# Reading an antibody interface with a sulfur carrier protein

The target is the molybdopterin synthase sulfur carrier subunit from unclassified Halobacteriales.

Target sequence: MERTEQYRGISKRLAADYLENLGGERVDPDGDRVEGDGWAADLSEASANPAGAIELSEVTVTFEGEEAVLSPLIERFDRKAIRAGG

Starting antibody Fv, numbered sequentially along each chain: VH: EVQLVESGGGLVQPGGSLRLSCAASGFTSKFQIIHWVRQAPGKGLEWVARITPDSQKSRYADSVKGRFTISADTSKNTAYLQMNSLRAEDTAVYYCAKGSVENPPSGFAVWGQGTLVTVSS VL: DIQMTQSPSSLSASVGDRVTITCRASQDIYNFGDDDVAWYQQKPGKAPKLLIYWATTLQSGVPSRFSGSGSGTDFTLTISSLQPEDFATYYCQQTGYPPWTFGQGTKVEIK

This is the structural model for those sequences.
Amino acid sequence: MERTEQYRGISKRLAADYLENLGGERVDPDGDRVEGDGWAADLSEASANPAGAIELSEVTVTFEGEEAVLSPLIERFDRKAIRAGG
Amino acid sequence: EVQLVESGGGLVQPGGSLRLSCAASGFTSKFQIIHWVRQAPGKGLEWVARITPDSQKSRYADSVKGRFTISADTSKNTAYLQMNSLRAEDTAVYYCAKGSVENPPSGFAVWGQGTLVTVSS
Amino acid sequence: DIQMTQSPSSLSASVGDRVTITCRASQDIYNFGDDDVAWYQQKPGKAPKLLIYWATTLQSGVPSRFSGSGSGTDFTLTISSLQPEDFATYYCQQTGYPPWTFGQGTKVEIK
Repeated sequence: MERTEQYRGISKRLAADYLENLGGERVDPDGDRVEGDGWAADLSEASANPAGAIELSEVTVTFEGEEAVLSPLIERFDRKAIRAGG
Repeated sequence: EVQLVESGGGLVQPGGSLRLSCAASGFTSKFQIIHWVRQAPGKGLEWVARITPDSQKSRYADSVKGRFTISADTSKNTAYLQMNSLRAEDTAVYYCAKGSVENPPSGFAVWGQGTLVTVSS
Repeated sequence: DIQMTQSPSSLSASVGDRVTITCRASQDIYNFGDDDVAWYQQKPGKAPKLLIYWATTLQSGVPSRFSGSGSGTDFTLTISSLQPEDFATYYCQQTGYPPWTFGQGTKVEIK
């Protein structure tokens, strides 16, 4: 299955570092993709400026894997990374 | 359902080489991290190496860096441990191991039966 | 590298006894809200079997007489009522920080 989440207040590089600390291995130096045991994550970063004056980074992470693997992974990841819109 | 089967162990002289295989079956994801763990006779467990078969990224214990190479052939669902410049202290049962779908990134839920490597003159 | 030190090295016990085995990490192994410690059982000639992960979570299919506790650097595996099939060697492992090091093992023998 795939599960896509958005996070603010974190860079793509730091999000990839978190995923490595959760047992993943960075595929590329820039942190566009991290692969773990039973999961993979694709990361992209964009600027979000909905109110005009302040540019905010938003990192989109698309997780691939079985739900039994992804649920505990995302729960741990979310302890450090704050989802957008919350 | 996930099964790992090691092969390729045997008797080899110091300085020799040997290649171990870990055949994997029964998993539903290509995103598998395979580890090698060894156990010298009458001793404890030692982590040796891991590989991410899809991306071919690997890590090694310091005790084997430069001598051992882990690799994978995803078309055969098989990981390999090429062991060069073998020493007496490399004598061990070699297991391949991986986590399960329910406990990433914690612990090895799946192990092979082990294959014995003996390095003796 | 994080060292994992188990004690005791061996113990003798009878069926029905409560058994505790301790494991000390040389550094804090707390990682993203969990203590990344696993416990394994190994019988002679067999591969290790995972019992506990994240210090306290029971692996599927493992009897409830096994439990894990502890945090930070000090961890305990407890067998609440020892059974004949529990005579084995037990290992702890930290699984948070490479290299993923094991304790030296604790042999549990029949008295």

Every structure and binding effect described here is a prediction, and nothing has been measured.

## Heavy-chain CDR-H2 and light-chain CDR-L1

What happens when the starting design, our incumbent, takes heavy-chain S55R and light-chain D34N? The mutant is predicted to bind far more weakly and is dropped. Heavy-chain Ser55 rests against target Val27 and hydrogen-bonds to Glu35, while light-chain Asp34 forms salt bridges with target Arg76 and Arg79. The mutant cannot be placed reliably, but asparagine lacks the charge for those bridges, and arginine may crowd the serine's site.

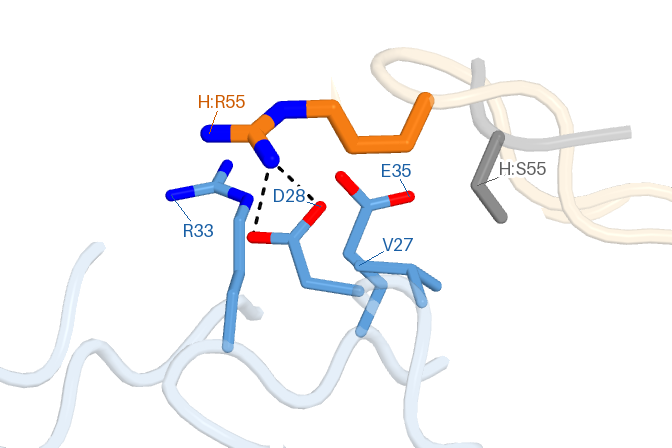
Heavy-chain S55R is shown with the old side chain gray, the new one orange, and target Val27, Asp28, Arg33 and Glu35 blue. Throughout, dashed lines are the polar contacts of just the one model drawn; the text counts only contacts that most of the models share.

How about heavy-chain R59K with light-chain F32Y? This pair is predicted to bind more weakly, so the incumbent stays. Heavy-chain Arg59 makes a salt bridge with target Glu25, and light-chain Phe32 lies against target Tyr18, Asn21 and Lys80. Keeping the charge of one and the ring of the other is apparently insufficient, though the new contacts are too uncertain to say why.

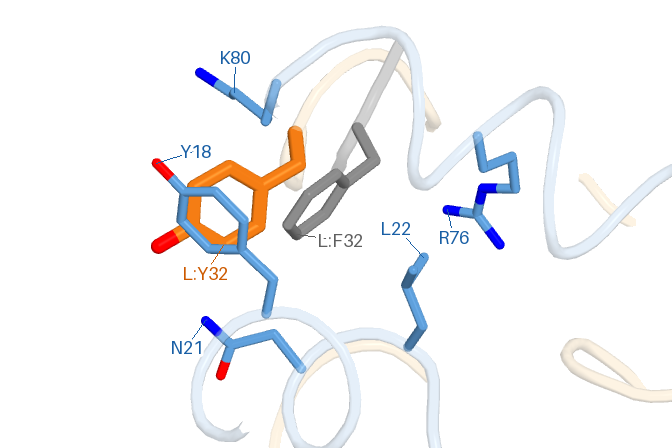
Light-chain F32Y is laid onto the incumbent's pose beside target Tyr18, Asn21 and Lys80.

## Heavy-chain loops along the target's strands

What follows from heavy-chain F31H and S55N? The mutant is predicted to bind much more weakly, and neither substitution is kept. Heavy-chain Phe31, in CDR-H1, covers target Gly38, Trp39, Ala40 and Glu64, with a hydrogen bond between its backbone and that of Gly38. No dependable pose emerges. The smaller, more polar histidine may cover this patch poorly, or asparagine may disturb the serine's bond to target Glu35.

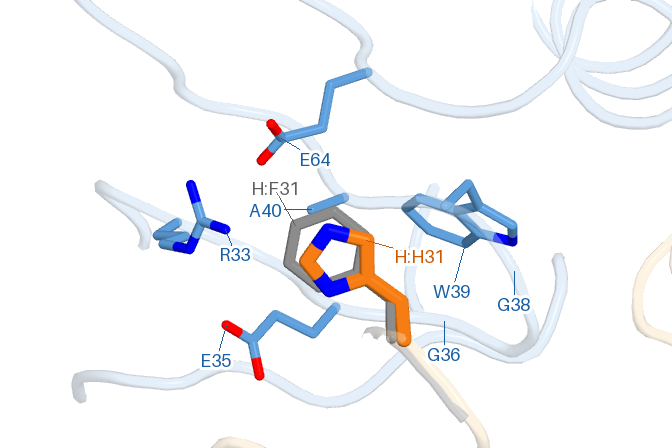
Heavy-chain F31H appears with target Gly38, Trp39, Ala40 and Glu64.

And heavy-chain F31Y with V101S? This mutant is predicted to bind more tightly and becomes the incumbent. Heavy-chain Tyr31 preserves the phenylalanine's packing and backbone bond, reaches target Glu35, and adds hydrogen bonds to Arg33 and Glu64. In CDR-H3, heavy-chain Ser101 only grazes target Val69, where valine had packed. A ring tipped with a hydroxyl plausibly suits a patch with a charged rim, although the credit cannot be divided between the substitutions.

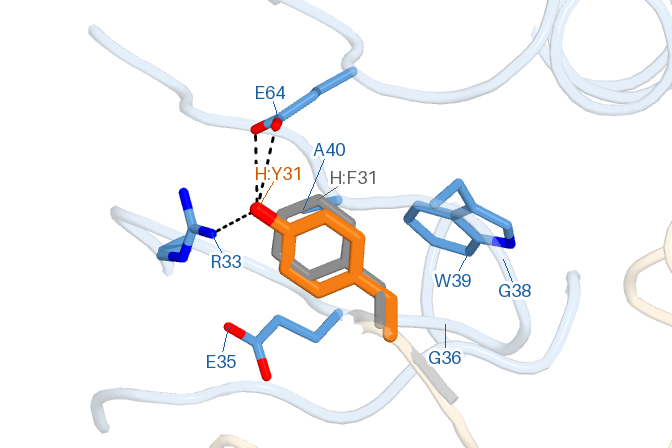
Heavy-chain F31Y is drawn among target Arg33, Glu35, Trp39 and Glu64.

What if heavy-chain R59H accompanies the heavy-chain reversion S101V? The result is predicted to bind far more weakly and is set aside. Histidine is shorter than arginine and mostly neutral, so it probably cannot maintain the salt bridge to target Glu25. Valine might regain its contact with target Val69, but there is no trustworthy structure to show it.

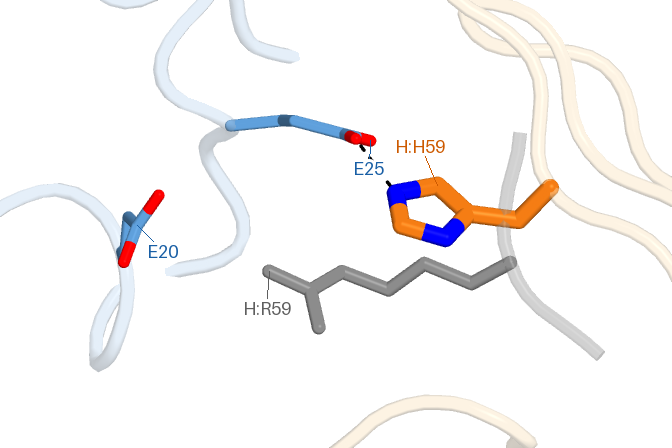
Heavy-chain R59H is shown near target Glu20 and Glu25.

Where do heavy-chain Y31R and R59L lead? They give a mutant predicted to bind more weakly, leaving the incumbent in place. Heavy-chain Arg31 keeps the backbone bond to target Gly38 and forms a salt bridge with Glu64, but brings its positive charge close to target Arg33. Heavy-chain Leu59 has no lasting contact to replace the bridge to target Glu25, and heavy-chain Arg50 loses its bonds to the backbone of target Gly23 and Gly24. These costs seem to outweigh gains such as a bridge from heavy-chain Asp54 to target Arg33.

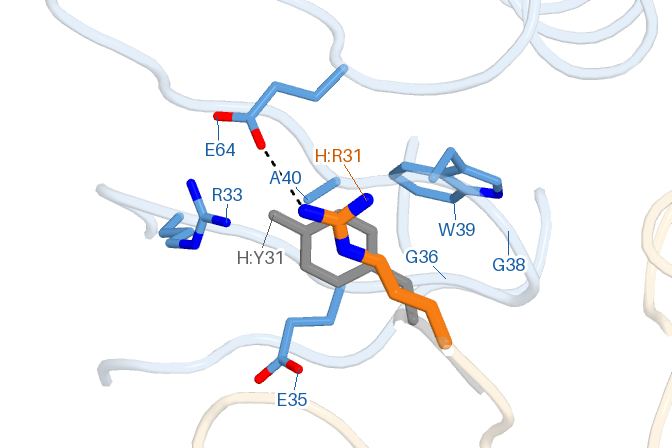
Heavy-chain Y31R appears beside target Arg33, Gly38 and Glu64.

## Across the target's helices and acidic patch

What should we expect from heavy-chain T52K with light-chain F32V? The pair is predicted to bind much more weakly and is discarded. Heavy-chain Thr52, in CDR-H2, only brushes target Glu25 and Glu35, while light-chain Phe32 in this incumbent spreads over target Asp17, Tyr18, Asn21 and Lys80. The mutant's placement is uncertain. Lysine may be too long despite its complementary charge, and valine may be too short to reach the ring's partners.

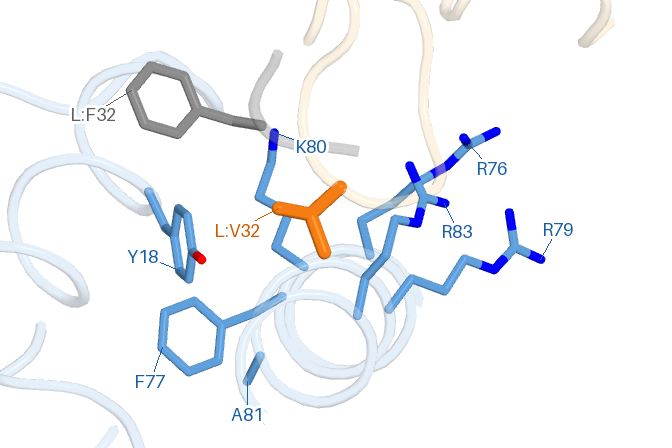
Light-chain F32V is superimposed on the incumbent's pose near target Tyr18, Arg76 and Lys80.

How do heavy-chain P105Y and light-chain G33T fare? The mutant is predicted to bind far more weakly, and the incumbent holds. Heavy-chain Pro105 in CDR-H3 and light-chain Gly33 make only glancing contacts, whereas the new tyrosine presses against target Leu22, Pro72 and Leu73, and the threonine against target Lys80. Light-chain Asp35 and Asp36 also gain salt bridges to target Arg76. However, heavy-chain Tyr31 loses its bond to target Arg33 and its packing against Glu35 and Glu64. Added bulk may shift the whole antibody, buying local contacts at the expense of distant ones.

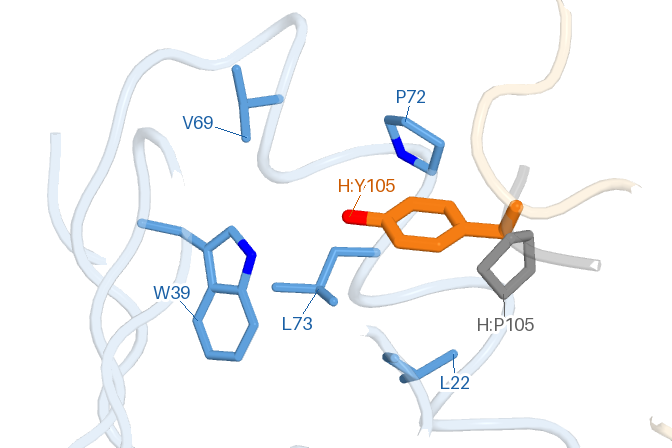
Heavy-chain P105Y is shown with target Leu22, Pro72 and Leu73, the old binder laid onto the new pose.

What do heavy-chain Y31S and K98E do together? This mutant is predicted to bind far more weakly and goes no further. Serine removes the ring that covers the target around Trp39. Glutamate reverses the charge of heavy-chain Lys98, the CDR-H3 salt-bridge partner of target Asp37. Lost packing and repulsion are both reasonable explanations, though no reliable pose supports either.

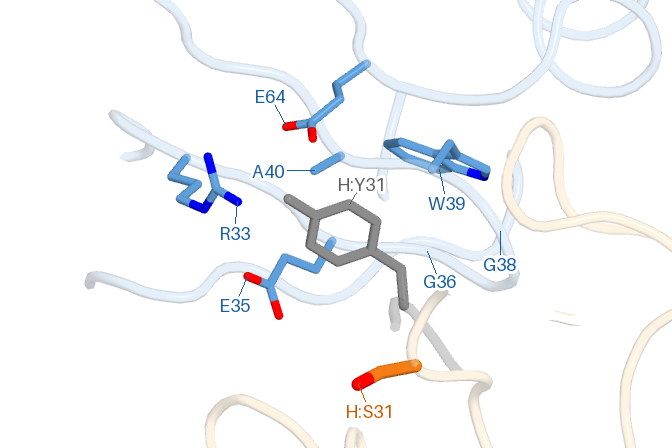
Heavy-chain Y31S is overlaid on the incumbent's pose with target Arg33, Trp39 and Glu64.

Which way do heavy-chain D54T and light-chain G33A move things? The mutant is predicted to bind about as tightly as the incumbent, which is retained. In CDR-H2, heavy-chain Thr54 replaces a like-charge encounter with target Glu35 by a hydrogen bond, while light-chain Ala33 finds no steady partner. The salt bridge to target Arg76 passes from light-chain Asp34 to Asp35, and light-chain Tyr30 loses a hydrogen bond to target Arg83. The gains and losses may simply cancel.

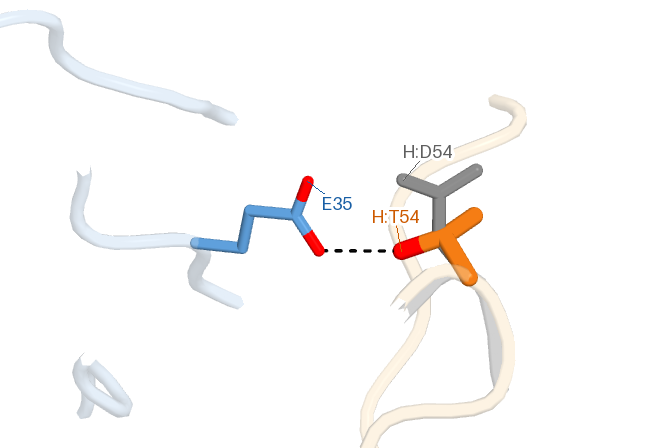
Heavy-chain D54T is drawn next to target Glu35.

## Heavy-chain CDR-H3 and light-chain CDR-L1

What comes of heavy-chain K98N with light-chain D36Q? Predicted to bind much more weakly, this mutant is left behind. Heavy-chain Lys98 pairs with target Asp37, whereas light-chain Asp36 only skims target Asn21 and Lys80. Losing the lysine's salt bridge is the more obvious suspect, but both substitutions remove a charge and the new arrangement is unresolved.

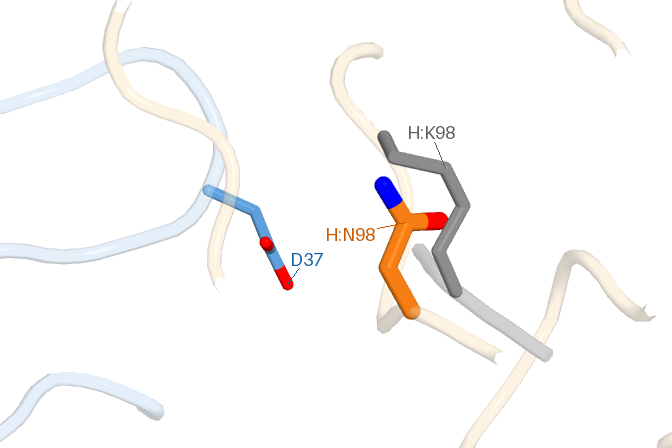
Heavy-chain K98N appears with target Asp37.

And if we combine heavy-chain S100N with light-chain F32Q? The mutant is predicted to bind more tightly, and both substitutions enter the incumbent. Heavy-chain Asn100 lightly touches target Asp37, where serine had no stable contact. Light-chain Gln32 keeps the packing against target Tyr18 and Lys80 but gives up Asp17 and Asn21.

Those contacts explain little, so the benefit may be indirect. Heavy-chain Ser101 now hydrogen-bonds to both the side chain and backbone of target Asp37, as heavy-chain Gly99 lets go of that residue. The backbone of heavy-chain Ser55 also gains a bond to target Glu35.

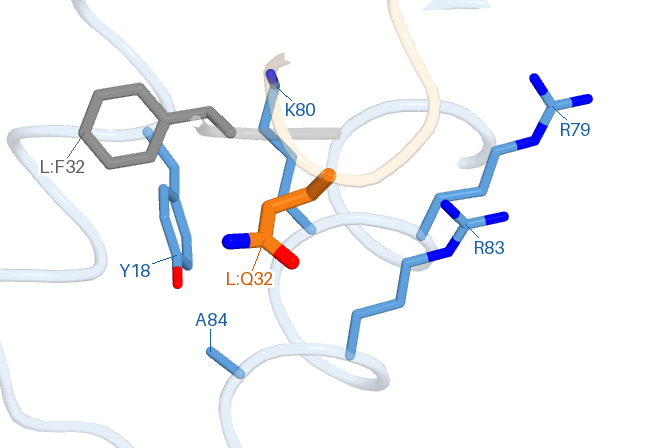
Light-chain F32Q is shown near target Tyr18, Arg79 and Lys80, with the old binder laid onto the new pose.

What is the effect of heavy-chain P105R and light-chain N31T? The pair is predicted to bind far more weakly and is not adopted. Heavy-chain Pro105 now rests on target Leu22, while light-chain Asn31 lies against target Asn21 and hydrogen-bonds to Lys80. Without a credible pose, we can only infer that arginine's charge suits the leucine poorly, or that threonine cannot reproduce the amide's bonding.

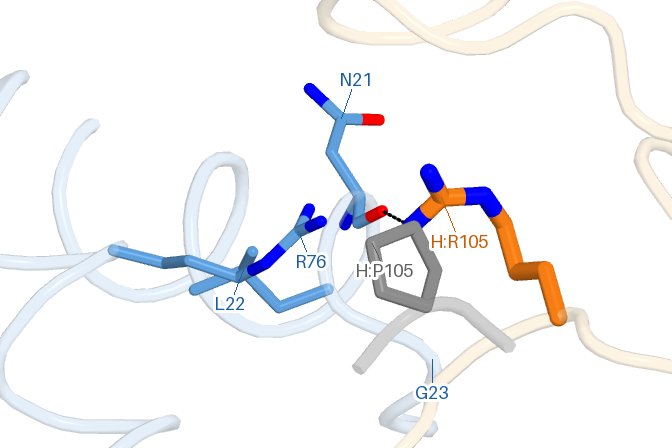
Heavy-chain P105R is drawn with target Asn21, Leu22, Gly23 and Arg76.

## Heavy-chain position 52 and the neighbouring loops

How does the interface respond to heavy-chain I33L and T52N? The mutant is predicted to bind much more weakly, so the incumbent remains. Heavy-chain Ile33 fits against target Gly36 and Asp37, bonding to the latter through its backbone, and heavy-chain Thr52 leans on target Glu25. Both substitutions move a branch point away from the backbone, which might spoil a close fit, but the mutant's contacts cannot be assigned.

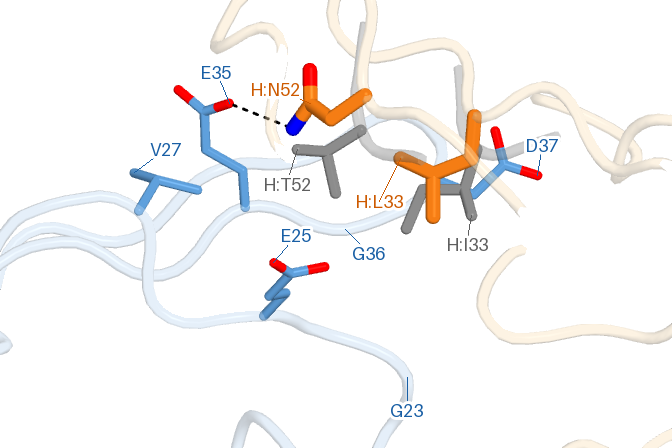
Heavy-chain I33L and T52N appear among target Glu25, Glu35, Gly36 and Asp37.

What about heavy-chain T52R with P104V? This combination is predicted to bind far more weakly and is rejected. Heavy-chain Pro104 sits against target Pro72 and Leu73, and its ring may hold CDR-H3 in shape. Arginine, like lysine earlier, may be too large for the threonine's place beside target Glu25. Neither idea can be checked, since the mutant has no convincing pose.

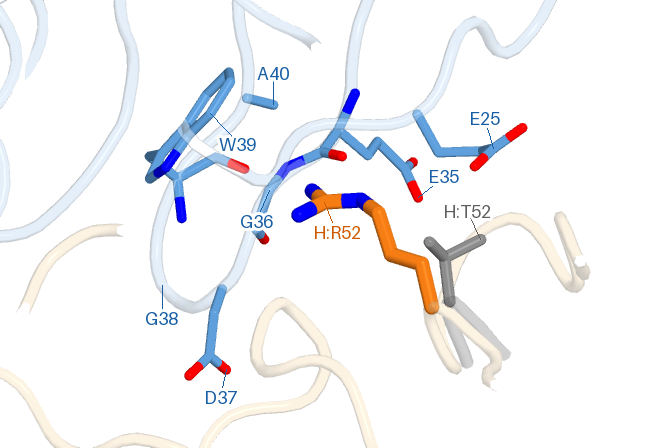
Heavy-chain T52R is laid onto the incumbent's pose near target Glu25, Glu35 and Asp37.

What do we get from heavy-chain T52V and P105L? The mutant is predicted to bind more tightly and takes over as incumbent. Heavy-chain Val52 keeps threonine's branched shape and now lies against target Glu35 as well as Glu25. Heavy-chain Leu105 meets target Leu22, as proline did.

Elsewhere, light-chain Asn31 gains hydrogen bonds to target Arg76 and the backbone of Asn21, and light-chain Gln32 reaches target Leu22. The losses include a salt bridge from heavy-chain Arg59 to target Glu20 and the bond from heavy-chain Ser101 to the backbone of target Asp37. Moderately sized aliphatic side chains may seat the loops better, though neither substitution is tested alone.

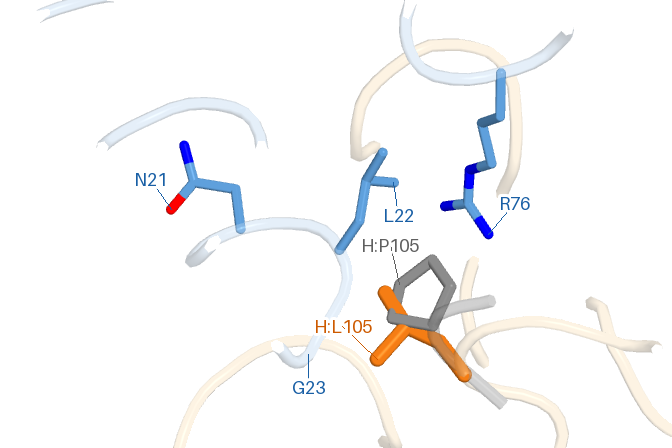
Heavy-chain P105L is shown beside target Asn21, Leu22, Gly23 and Arg76.

## The whole interface

This last incumbent is the best design and is predicted to bind far more tightly than the start. It carries heavy-chain F31Y, T52V, S100N, V101S and P105L, plus light-chain F32Q.

Final sequence: VH: EVQLVESGGGLVQPGGSLRLSCAASGFTSKYQIIHWVRQAPGKGLEWVARIVPDSQKSRYADSVKGRFTISADTSKNTAYLQMNSLRAEDTAVYYCAKGNSENPLSGFAVWGQGTLVTVSS VL: DIQMTQSPSSLSASVGDRVTITCRASQDIYNQGDDDVAWYQQKPGKAPKLLIYWATTLQSGVPSRFSGSGSGTDFTLTISSLQPEDFATYYCQQTGYPPWTFGQGTKVEIK

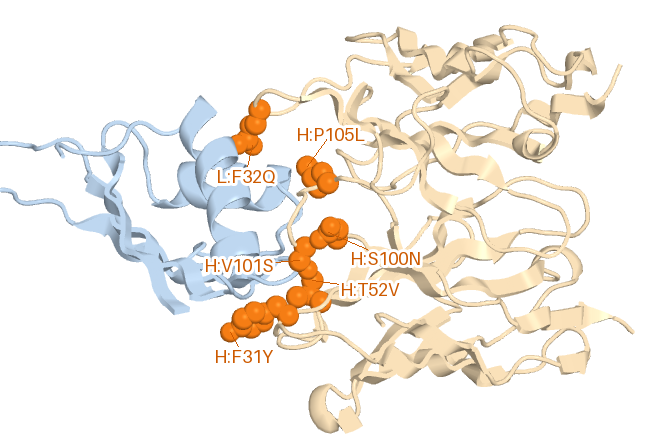
The final complex shows the target in pale blue and the binder in pale orange, with side chains that differ from the start as orange spheres.

So what does this target want? Because the substitutions come in pairs, each positional preference is an inference. The predictions favor complementary charges at the established salt bridges: heavy-chain Arg50 and Arg59 for target Glu25, heavy-chain Lys98 for target Asp37, and light-chain Asp34 for target Arg76 and Arg79, joined at Arg76 by light-chain Asp36.

They also favor tyrosine at heavy-chain 31, both packing and hydrogen-bonding, and serines at heavy-chain 55 and 101 for target Glu35 and Asp37. The preferred heavy-chain packing residues are branched Ile33 and Val52, rigid Pro104 and aliphatic Leu105, while amides at light-chain 31 and 32 suit the target's helices.

The predictions disfavor removing the paired charges, giving up the six-membered ring at heavy-chain 31, placing long basic side chains at heavy-chain 52 or 55, and putting tyrosine or arginine at heavy-chain 105.